Scientist: The target is flavin mononucleotide-binding protein: MSTIADLELVKCTGLLTDNYVGHLAYIANNEPHVVPSTYFFDQDEKSILCFASNGHRINALRKCNTVSFQVDSIKSFRNWQSVQVHGTFQELTGDCAKLCLKRFAEGVQRTIDHENAERPHFLSHFSGKLQEAEMPVVYRIAVSKITGKSVRDFT

The starting nanobody, numbered sequentially like the target, is: EVQLLESGGGLVQPGGSLRLSCAASGRTSSTAVMGWFRQAPGKGREFVATIRWSDGSTYYGDSVKGRFTISRDNSKNTAYLQMNSLRAEDTAVYYCAANPYSLFFLGFEVLYDYWGQGTQVTVSS

Predicted structure:
């Protein structure tokens, strides 16, 4: 028998650290939106580093900076974990944006290298999004709250 | 550390061709991506092309796509930039650069830790 239980904070931050794709939730035109986003969890700064092209999403985030971010590991109906982060969008500019983009690249690469020792299949799709010549909008989610759920097995 | 040595620049007529070379020495594990940037007089540095060392995947800036080809020779730790159909606007100093992050071999110069001295390419009639 399995039940859903709260995931301890150390396991929540572990899930955030071990992954590099999650789902950003934001408000645009009074409607909730959810999009996949590549990210790096900077645990020391309690922030999630992201980037995106200029466009409707970034304009919406500038108007309403309250966001949520979700990451999961779903192996089966009886074996999954999910983490939700609440926080605020903060756009980075100038030298701070350049340094944070470098930190993001280092962190995501390290995570992918660790994962690819075991699962080598996602890199080609990801790298295509970063071929554009324009500097992306670099932003972070300043973390205010982290919660999680998982399935527990009972026998 | 990594050292990058460029060669192959020079004067060429419009429509002509040149081949640039960039030889890497030192800690080649820090050259997961090699590529080229260029800087025309009075302008910022522009991304030209990159190649991922591990699998040979290539990426090009829009202004050179279809005209320039980047390639590698693993035995010599050398990247090559074949420049065809050269135009006056291709006149610039071309810099070889190396990026230790194989995932991000993009046109964002901040990711490139190692740079060559530059070689001049001049396209003039």
């Amino acid at each position: 028998m399995s039940t859903i239980a709260d995931l301890e904070l150390v396991k929540c931050t572990g899930l955030l650290t071990d992954n590099y794709v999650g789902h950003l939730a934001y408000i645009a035109n009074n409607e909730p939106h959810v999009v996949p986003s590549t990210y790096f969890f900077d645990q020391d700064e309690k922030s999630i580093l992201c980037f995106a092209s200029n466009g409707h999403r970034i304009n919406a985030l500038r108007k309403c900076n309250t966001v949520s971010f979700q990451v999961d590991s779903i192996k089966s109906f009886r074996n999954w974990q999910s983490v939700q982060v609440h926080g605020t969008f903060q756009e980075l500019t100038g030298d701070c944006a350049k340094l944070c983009l470098k930190r993001f690249a280092e962190g995501v690469q390290r995570t992918i290298d660790h994962e690819n020792a075991e699962r080598p299949h996602f890199l080609s799709h990801f790298s295509g999004k970063l071929q554009e010549a324009e500097m992306p909008v670099v932003y972070r989610i300043a973390v205010s709250k982290i919660t999680g759920k998982s399935v527990r097995d009972f026998t | 550390e990594v050292q990058l040595l460029e060669s192959g620049g020079g004067l060429v007529q419009p429509g002509g061709s040149l081949r640039l070379s960039c030889a890497a020495s030192g800690r080649t594990s820090s050259t997961a991506v090699m590529g080229w940037f260029r800087q025309a007089p009075g302008k910022g540095r522009e991304f030209v092309a990159t190649i991922r060392w591990s699998d040979g995947s290539t990426y090009y800036g829009d202004s050179v796509k279809g005209r320039f080809t980047i390639s590698r020779d693993n035995s010599k730790n050398t990247a090559y930039l074949q420049m065809n159909s050269l135009r006056a606007e291709d006149t610039a100093v071309y810099y070889c650069a190396a990026n230790p992050y194989s995932l991000f071999f993009l046109g964002f110069e901040v990711l490139y830790d190692y740079w060559g001295q530059g070689t001049q390419v001049t396209v003039s009639s």

Colleague: Every structure and binding outcome here is a computer prediction, not a measurement.

Scientist: The binder's CDR3 Leu106 rests against target Leu130. What's leucine 106 to alanine likely to do to binding?

Colleague: Likely nothing, so the starting design remains the running best. The alanine candidate has no reliable pose, which leaves its contacts unknown.

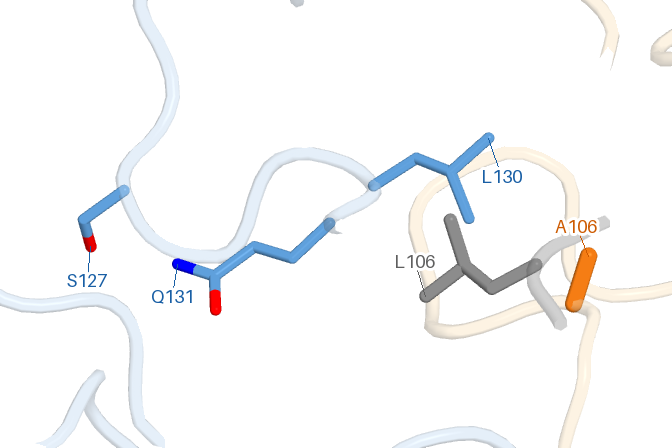
Leucine 106 to alanine near target Leu130, with the old side chain gray, the new orange and target residues blue. Here and below, any dashes link polar atoms that lie close in one sampled model; the text goes by what most predictions agree on, which may be fewer bonds.

Scientist: In CDR2, Tyr59 lies against target Gln131. Would tyrosine 59 to leucine make the binder bind any differently?

Colleague: Essentially no differently, by prediction, and it isn't kept. Leucine makes no consistent contact, suggesting the tyrosine's packing contributes little.

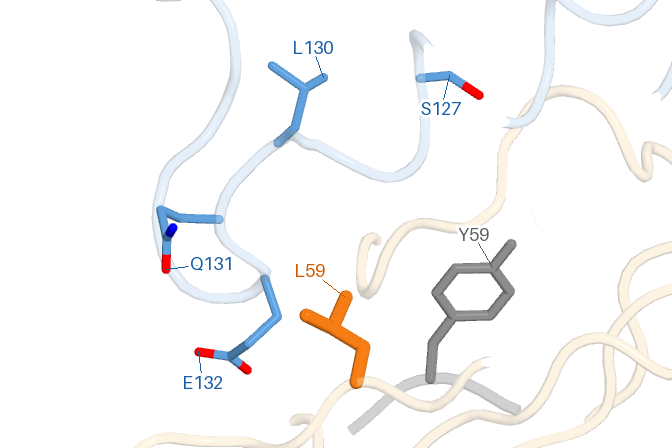
Tyrosine 59 to leucine near target Gln131.

Scientist: CDR3's Val110 touches target Lys98. After valine 110 to phenylalanine, does the binder attach better?

Colleague: Yes, it's predicted to, and this becomes the running best. The ring reaches target Leu101 and Met135 as well as Lys98. The pose moves, costing binder Tyr101 its hydrogen bond to target Glu106, among other contacts, but covering that greasy patch probably outweighs the losses.

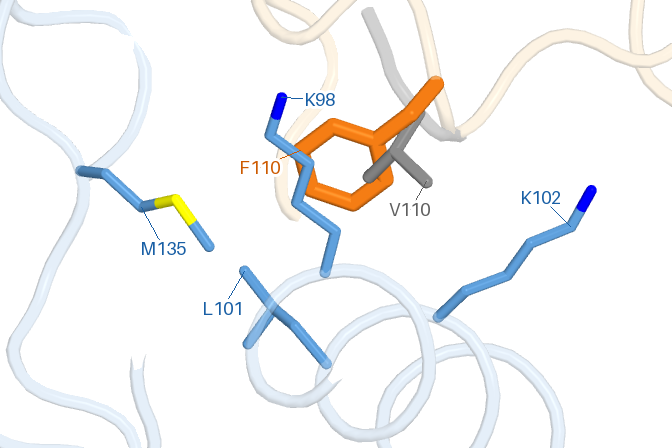
Valine 110 to phenylalanine beside target Lys98, Leu101 and Met135.

Scientist: Starting from that ring on target Lys98, Leu101 and Met135, does the phenylalanine 110 to glutamate candidate bind less well?

Colleague: Yes, less well in the model, so phenylalanine stays. No dependable pose emerges, but a charged group may be a poor partner for leucine and methionine.

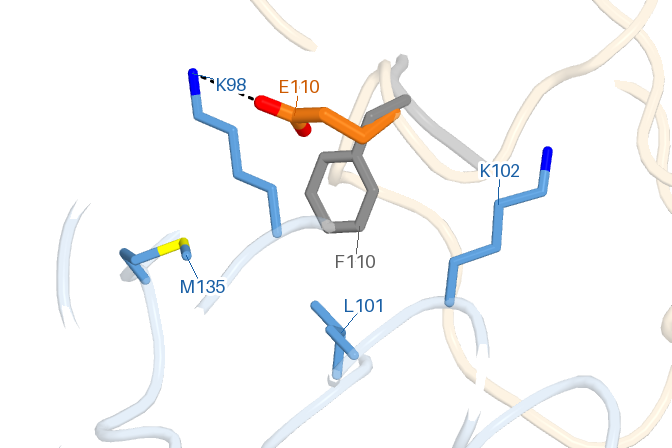
Phenylalanine 110 to glutamate near target Lys98, Leu101 and Met135.

Scientist: Binder Tyr59 still meets target Gln131. Explain briefly how tyrosine 59 to glycine changes binding.

Colleague: It leaves predicted binding as is, and isn't adopted. The contact disappears and the pose shifts, so this side chain again looks dispensable.

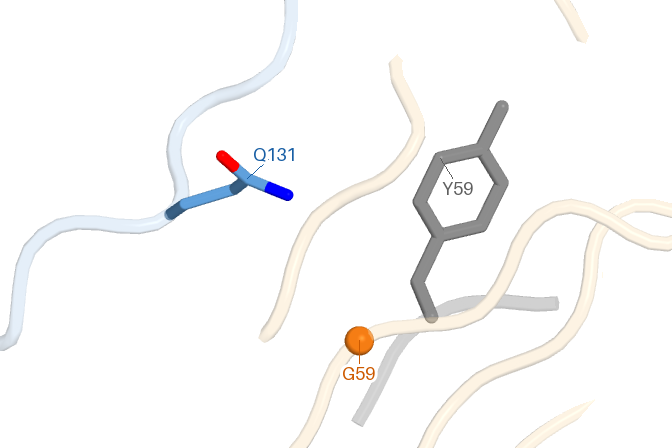
Tyrosine 59 to glycine near target Gln131.

Scientist: Ala32, in CDR1, has no stable target contact. Is the alanine 32 to arginine candidate a stronger binder than the running best?

Colleague: Yes, it's predicted stronger and is carried forward. Arginine leans on target Gln109 and forms a salt bridge with target Asp113. The pose adjusts, with binder Ser102 hydrogen bonding to Gln109 and binder Tyr101 meeting target Ala105. The long, positive side chain apparently reaches an acid that alanine can't.

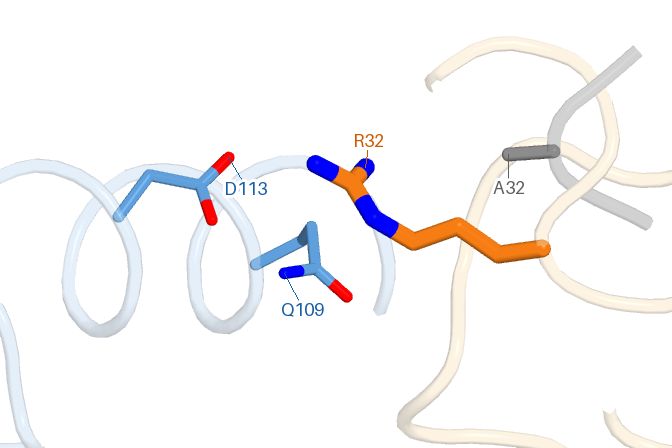
Alanine 32 to arginine beside target Gln109 and Asp113.

Scientist: Binder Tyr59 now also hydrogen bonds to target Gln131's backbone, and the binder's own Asp113, in CDR3, pairs with target Lys102. What are tyrosine 59 to proline and aspartate 113 to threonine likely to do together?

Colleague: Likely nothing, so neither is kept. Proline loses Gln131, threonine only grazes Lys102, and binder Phe108 leaves target Pro136. The contacts don't explain why these losses are tolerated.

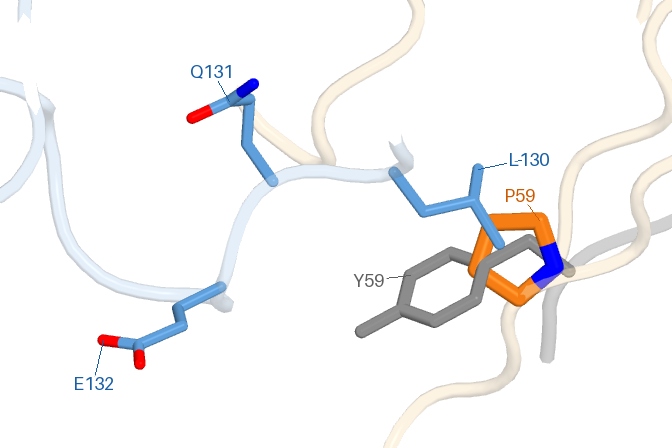
Tyrosine 59 to proline near target Gln131.

Scientist: In CDR3, Leu103 touches target Val108, while Phe108 covers target Glu134, Met135 and Pro136. Would leucine 103 to proline with phenylalanine 108 to histidine change binding?

Colleague: Yes, predicted binding is far weaker, and both are dropped. There's no trustworthy pose. Proline could distort the loop and histidine could be too polar, but their effects can't be separated.

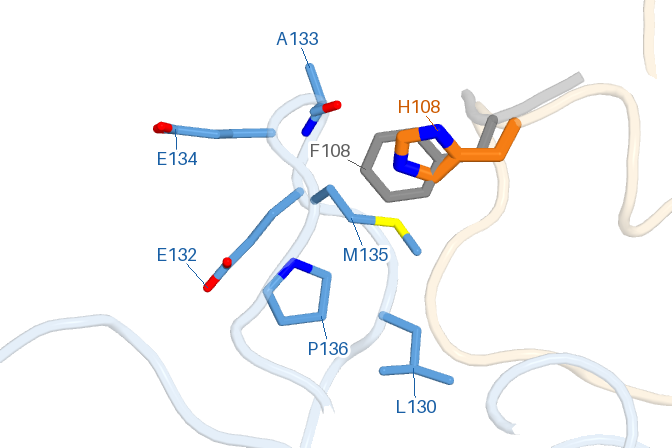
Phenylalanine 108 to histidine near target Glu134, Met135 and Pro136.

Scientist: Binder Leu106 touches target Leu130 and Gln131, and Phe108 covers target Glu134 through Pro136. After leucine 106 to proline and phenylalanine 108 to leucine, does the binder attach better?

Colleague: Yes, the model has it attaching better, making this the running best. Proline meets target Glu132 and leucine keeps Met135. In the shifted pose, binder Leu103 and Phe105 settle onto target Phe51, while binder Phe104 comes off it. The loop may fit this hydrophobic surface better, though neither edit can take sole credit.

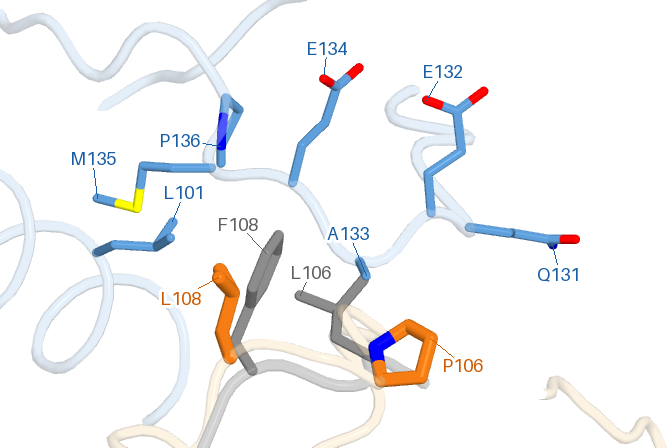
Leucine 106 to proline and phenylalanine 108 to leucine near target Glu132 and Met135.

Scientist: CDR3's Phe105 now contacts target Phe51, Leu101, Leu130 and Pro136, and Leu108 contacts target Met135. With phenylalanine 105 to tyrosine and leucine 108 to phenylalanine, does the candidate bind less well?

Colleague: Yes, less well by prediction, so both are discarded. Phe108 spreads across more of the target, but Tyr105 retains only Pro136, and binder Arg32 leaves target Gln109. The added hydroxyl may suit that nonpolar site poorly.

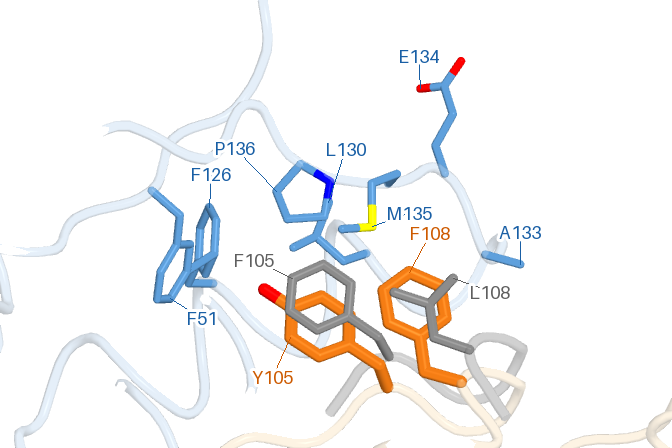
Phenylalanine 105 to tyrosine and leucine 108 to phenylalanine near target Phe51, Met135 and Pro136.

Scientist: CDR3's Tyr101 lies along target Lys102, Ala105 and Glu106, with Leu108 on target Met135. How does tyrosine 101 to methionine plus leucine 108 to phenylalanine change binding?

Colleague: It sharply erodes predicted binding, and the running best stands. Methionine misses Lys102, and although Phe108 spans target Ala133 through Pro136, the pose shifts and binder Leu103 leaves target Phe51, Phe104 and Ala105. Broader contact at 108 apparently can't make up for that, whichever edit causes it.

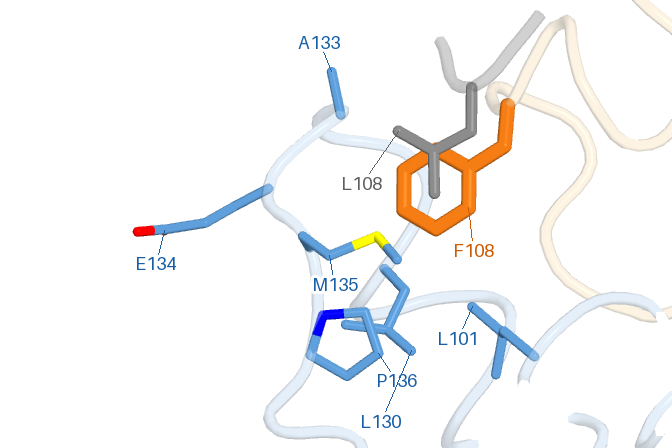
Leucine 108 to phenylalanine near target Ala133 through Pro136.

Scientist: Binder Phe110 covers target Lys98, Leu101 and Met135, and its backbone hydrogen bonds to target Lys102. In this background, is the phenylalanine 110 to glutamate candidate stronger?

Colleague: No, it's modelled as weaker, and phenylalanine remains. Glutamate keeps Lys98 and the backbone bond but gives up Leu101 and Met135, forming no salt bridge. Despite the neighboring lysines, this site seems to reward hydrophobic bulk.

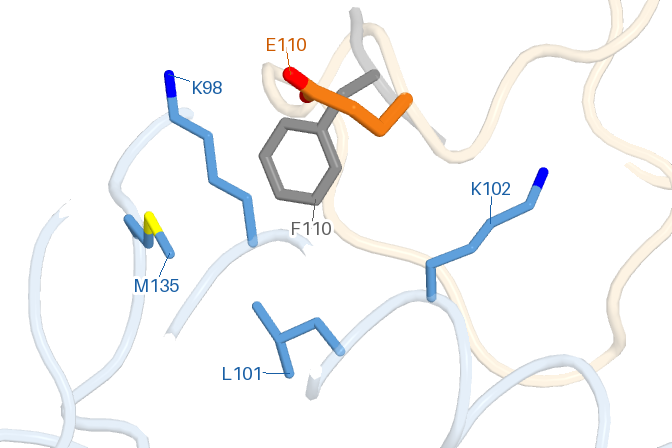
Phenylalanine 110 to glutamate beside target Lys98, Leu101, Lys102 and Met135.

Scientist: Binder Asp113 forms its salt bridge with target Lys102. What's aspartate 113 to alanine likely to do?

Colleague: Likely diminish binding, so aspartate stays. Alanine makes no lasting contact, and binder Tyr101 and Phe110 also lose Lys102. The aspartate may help position that lysine, though it isn't always essential: threonine is tolerated in the earlier design, alongside proline 59.

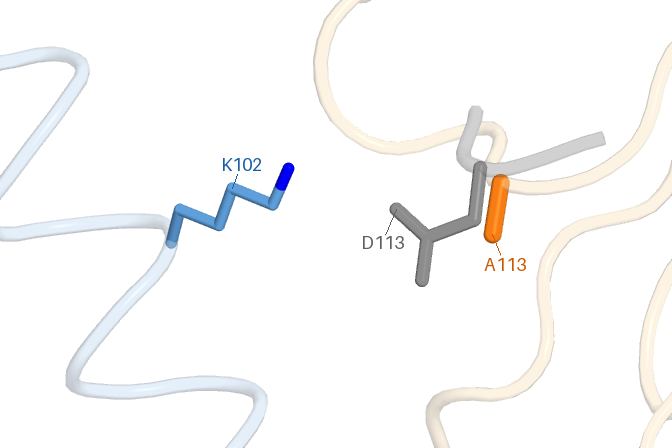
Aspartate 113 to alanine near target Lys102.

Scientist: Binder Arg32 engages target Gln109 and Asp113, while CDR3's Gly107 just brushes target Glu132 and Ala133. Would arginine 32 to lysine with glycine 107 to glutamate bind any differently?

Colleague: Yes, far more weakly in the prediction, and neither is retained. Without a credible pose I can only speculate: lysine is shorter than arginine, and glutamate could strain the loop or repel target Glu132 and Glu134.

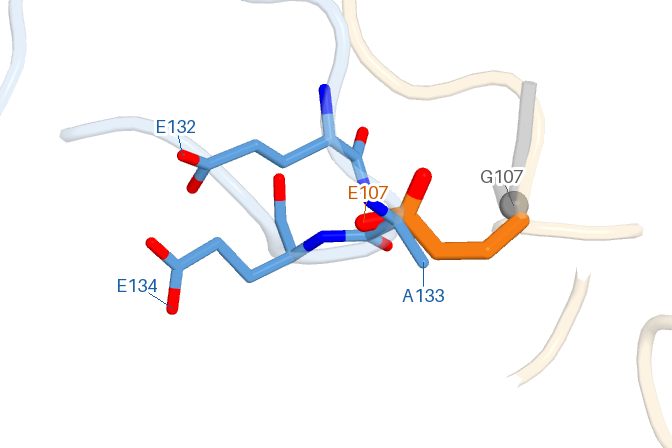
Glycine 107 to glutamate near target Glu132, Ala133 and Glu134.

Scientist: Binder Phe105 sits on target Phe51, Leu101, Leu130 and Pro136, and CDR3's Leu111 on target Lys102. After phenylalanine 105 to tyrosine and leucine 111 to tyrosine, does the binder attach better?

Colleague: No, it's expected to attach much less well, so the running best holds. Tyr105 loses Pro136, and Tyr111 trades Lys102 for target Ala105. Binder Tyr101 and Phe110 lose Lys102 too, and Leu103 slips off Phe51. Either larger side chain might unsettle the packing.

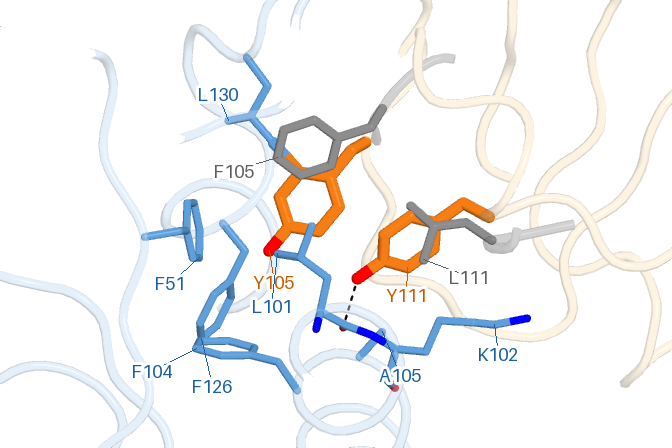
Phenylalanine 105 to tyrosine and leucine 111 to tyrosine near target Phe51, Lys102 and Ala105.

Scientist: CDR1's Thr31 and Val33 have no regular target contact. With threonine 31 to isoleucine and valine 33 to alanine, does the candidate bind less well?

Colleague: No, it's predicted to bind better and becomes the running best. Neither new residue holds a target contact, though binder Tyr101 gains target Gln109. The contacts don't really explain this; an indirect effect on loop shape is possible.

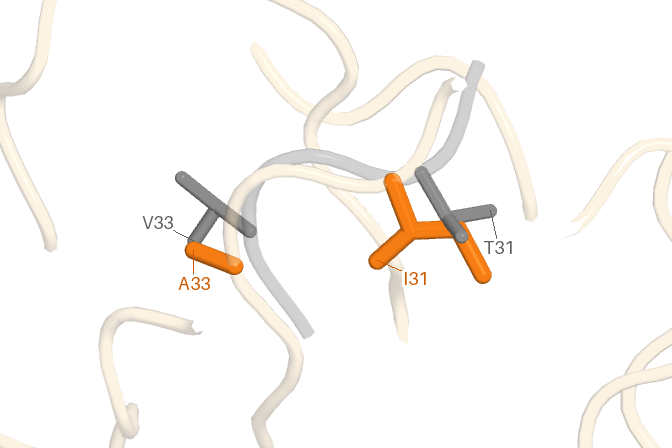
Threonine 31 to isoleucine and valine 33 to alanine, with no target residue close enough to draw.

Scientist: Binder Tyr101 touches target Lys102, Ala105, Glu106 and Gln109, and Leu111 touches Lys102. Explain how tyrosine 101 to histidine with leucine 111 to asparagine changes binding.

Colleague: It greatly erodes computed binding, and both are dropped. The pose is uncertain, but smaller, more polar side chains plausibly cover the target helix less well.

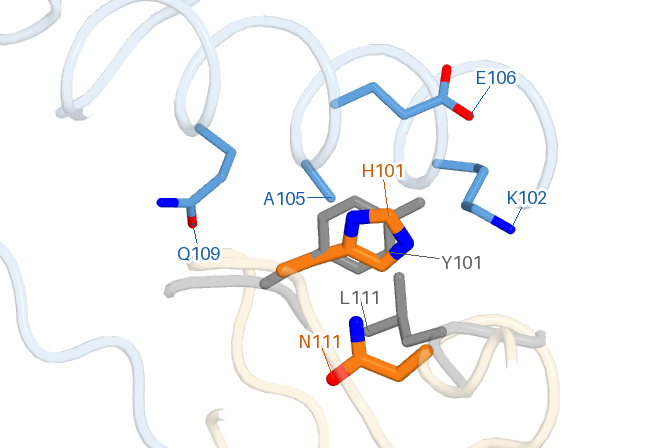
Tyrosine 101 to histidine and leucine 111 to asparagine near target Lys102, Ala105, Glu106 and Gln109.

Scientist: CDR3's Ser102 hydrogen bonds to target Gln109, and Leu103 nestles against target Phe51, Leu101, Phe104 and Ala105. Is the candidate with serine 102 to isoleucine and leucine 103 to glycine stronger?

Colleague: No, it's predicted far weaker, and isn't kept. Isoleucine loses Gln109, and glycine merely skims target Ser127. Removing both a polar anchor and a hydrophobic one probably explains it.

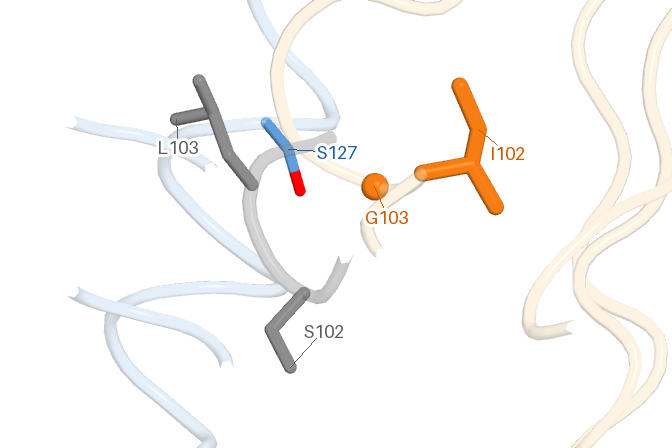
Serine 102 to isoleucine and leucine 103 to glycine near target Ser127.

Scientist: Which design is best overall?

Colleague: The one carrying Ile31, Arg32, Ala33, Pro106, Leu108 and Phe110, predicted to bind far better than the start, with a confidently modelled interface: EVQLLESGGGLVQPGGSLRLSCAASGRTSSIRAMGWFRQAPGKGREFVATIRWSDGSTYYGDSVKGRFTISRDNSKNTAYLQMNSLRAEDTAVYYCAANPYSLFFPGLEFLYDYWGQGTQVTVSS

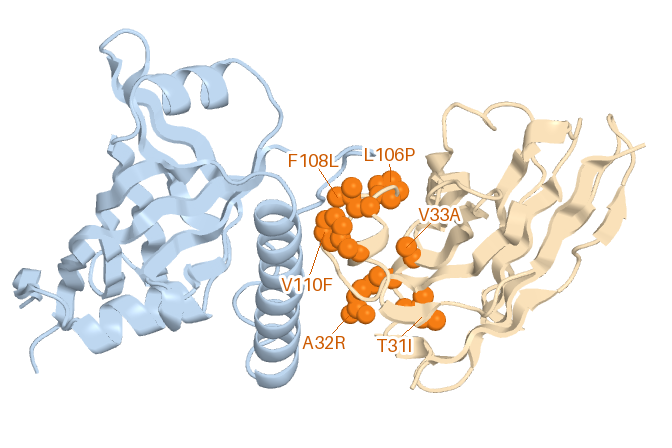
The final complex, with the target pale blue, the binder pale orange and changed side chains as orange spheres.

Scientist: What does this target want from a binder?

Colleague: The predictions favor a hydrophobic CDR3: Leu103 and Phe105 on target Phe51 and Leu101, Phe110 on target Lys98, Leu101 and Met135, and Pro106 paired with Leu108 along the target loop. Binder Tyr101 and Leu111 pack against the helix, where Ser102 hydrogen bonds to target Gln109. Complementary charges surround this core: binder Arg32 with target Asp113, binder Asp113 with target Lys102, and the untested binder Asp55 with target Lys129. Ile31 with Ala33 seems to help indirectly, while position 59 is tolerant.

The predictions argue against glutamate at 110 and alanine at 113. On evidence from paired edits only, they also disfavor tyrosine at 105, restoring phenylalanine at 108, glutamate at 107, and replacing Arg32, Tyr101, Ser102, Leu103 or Leu111.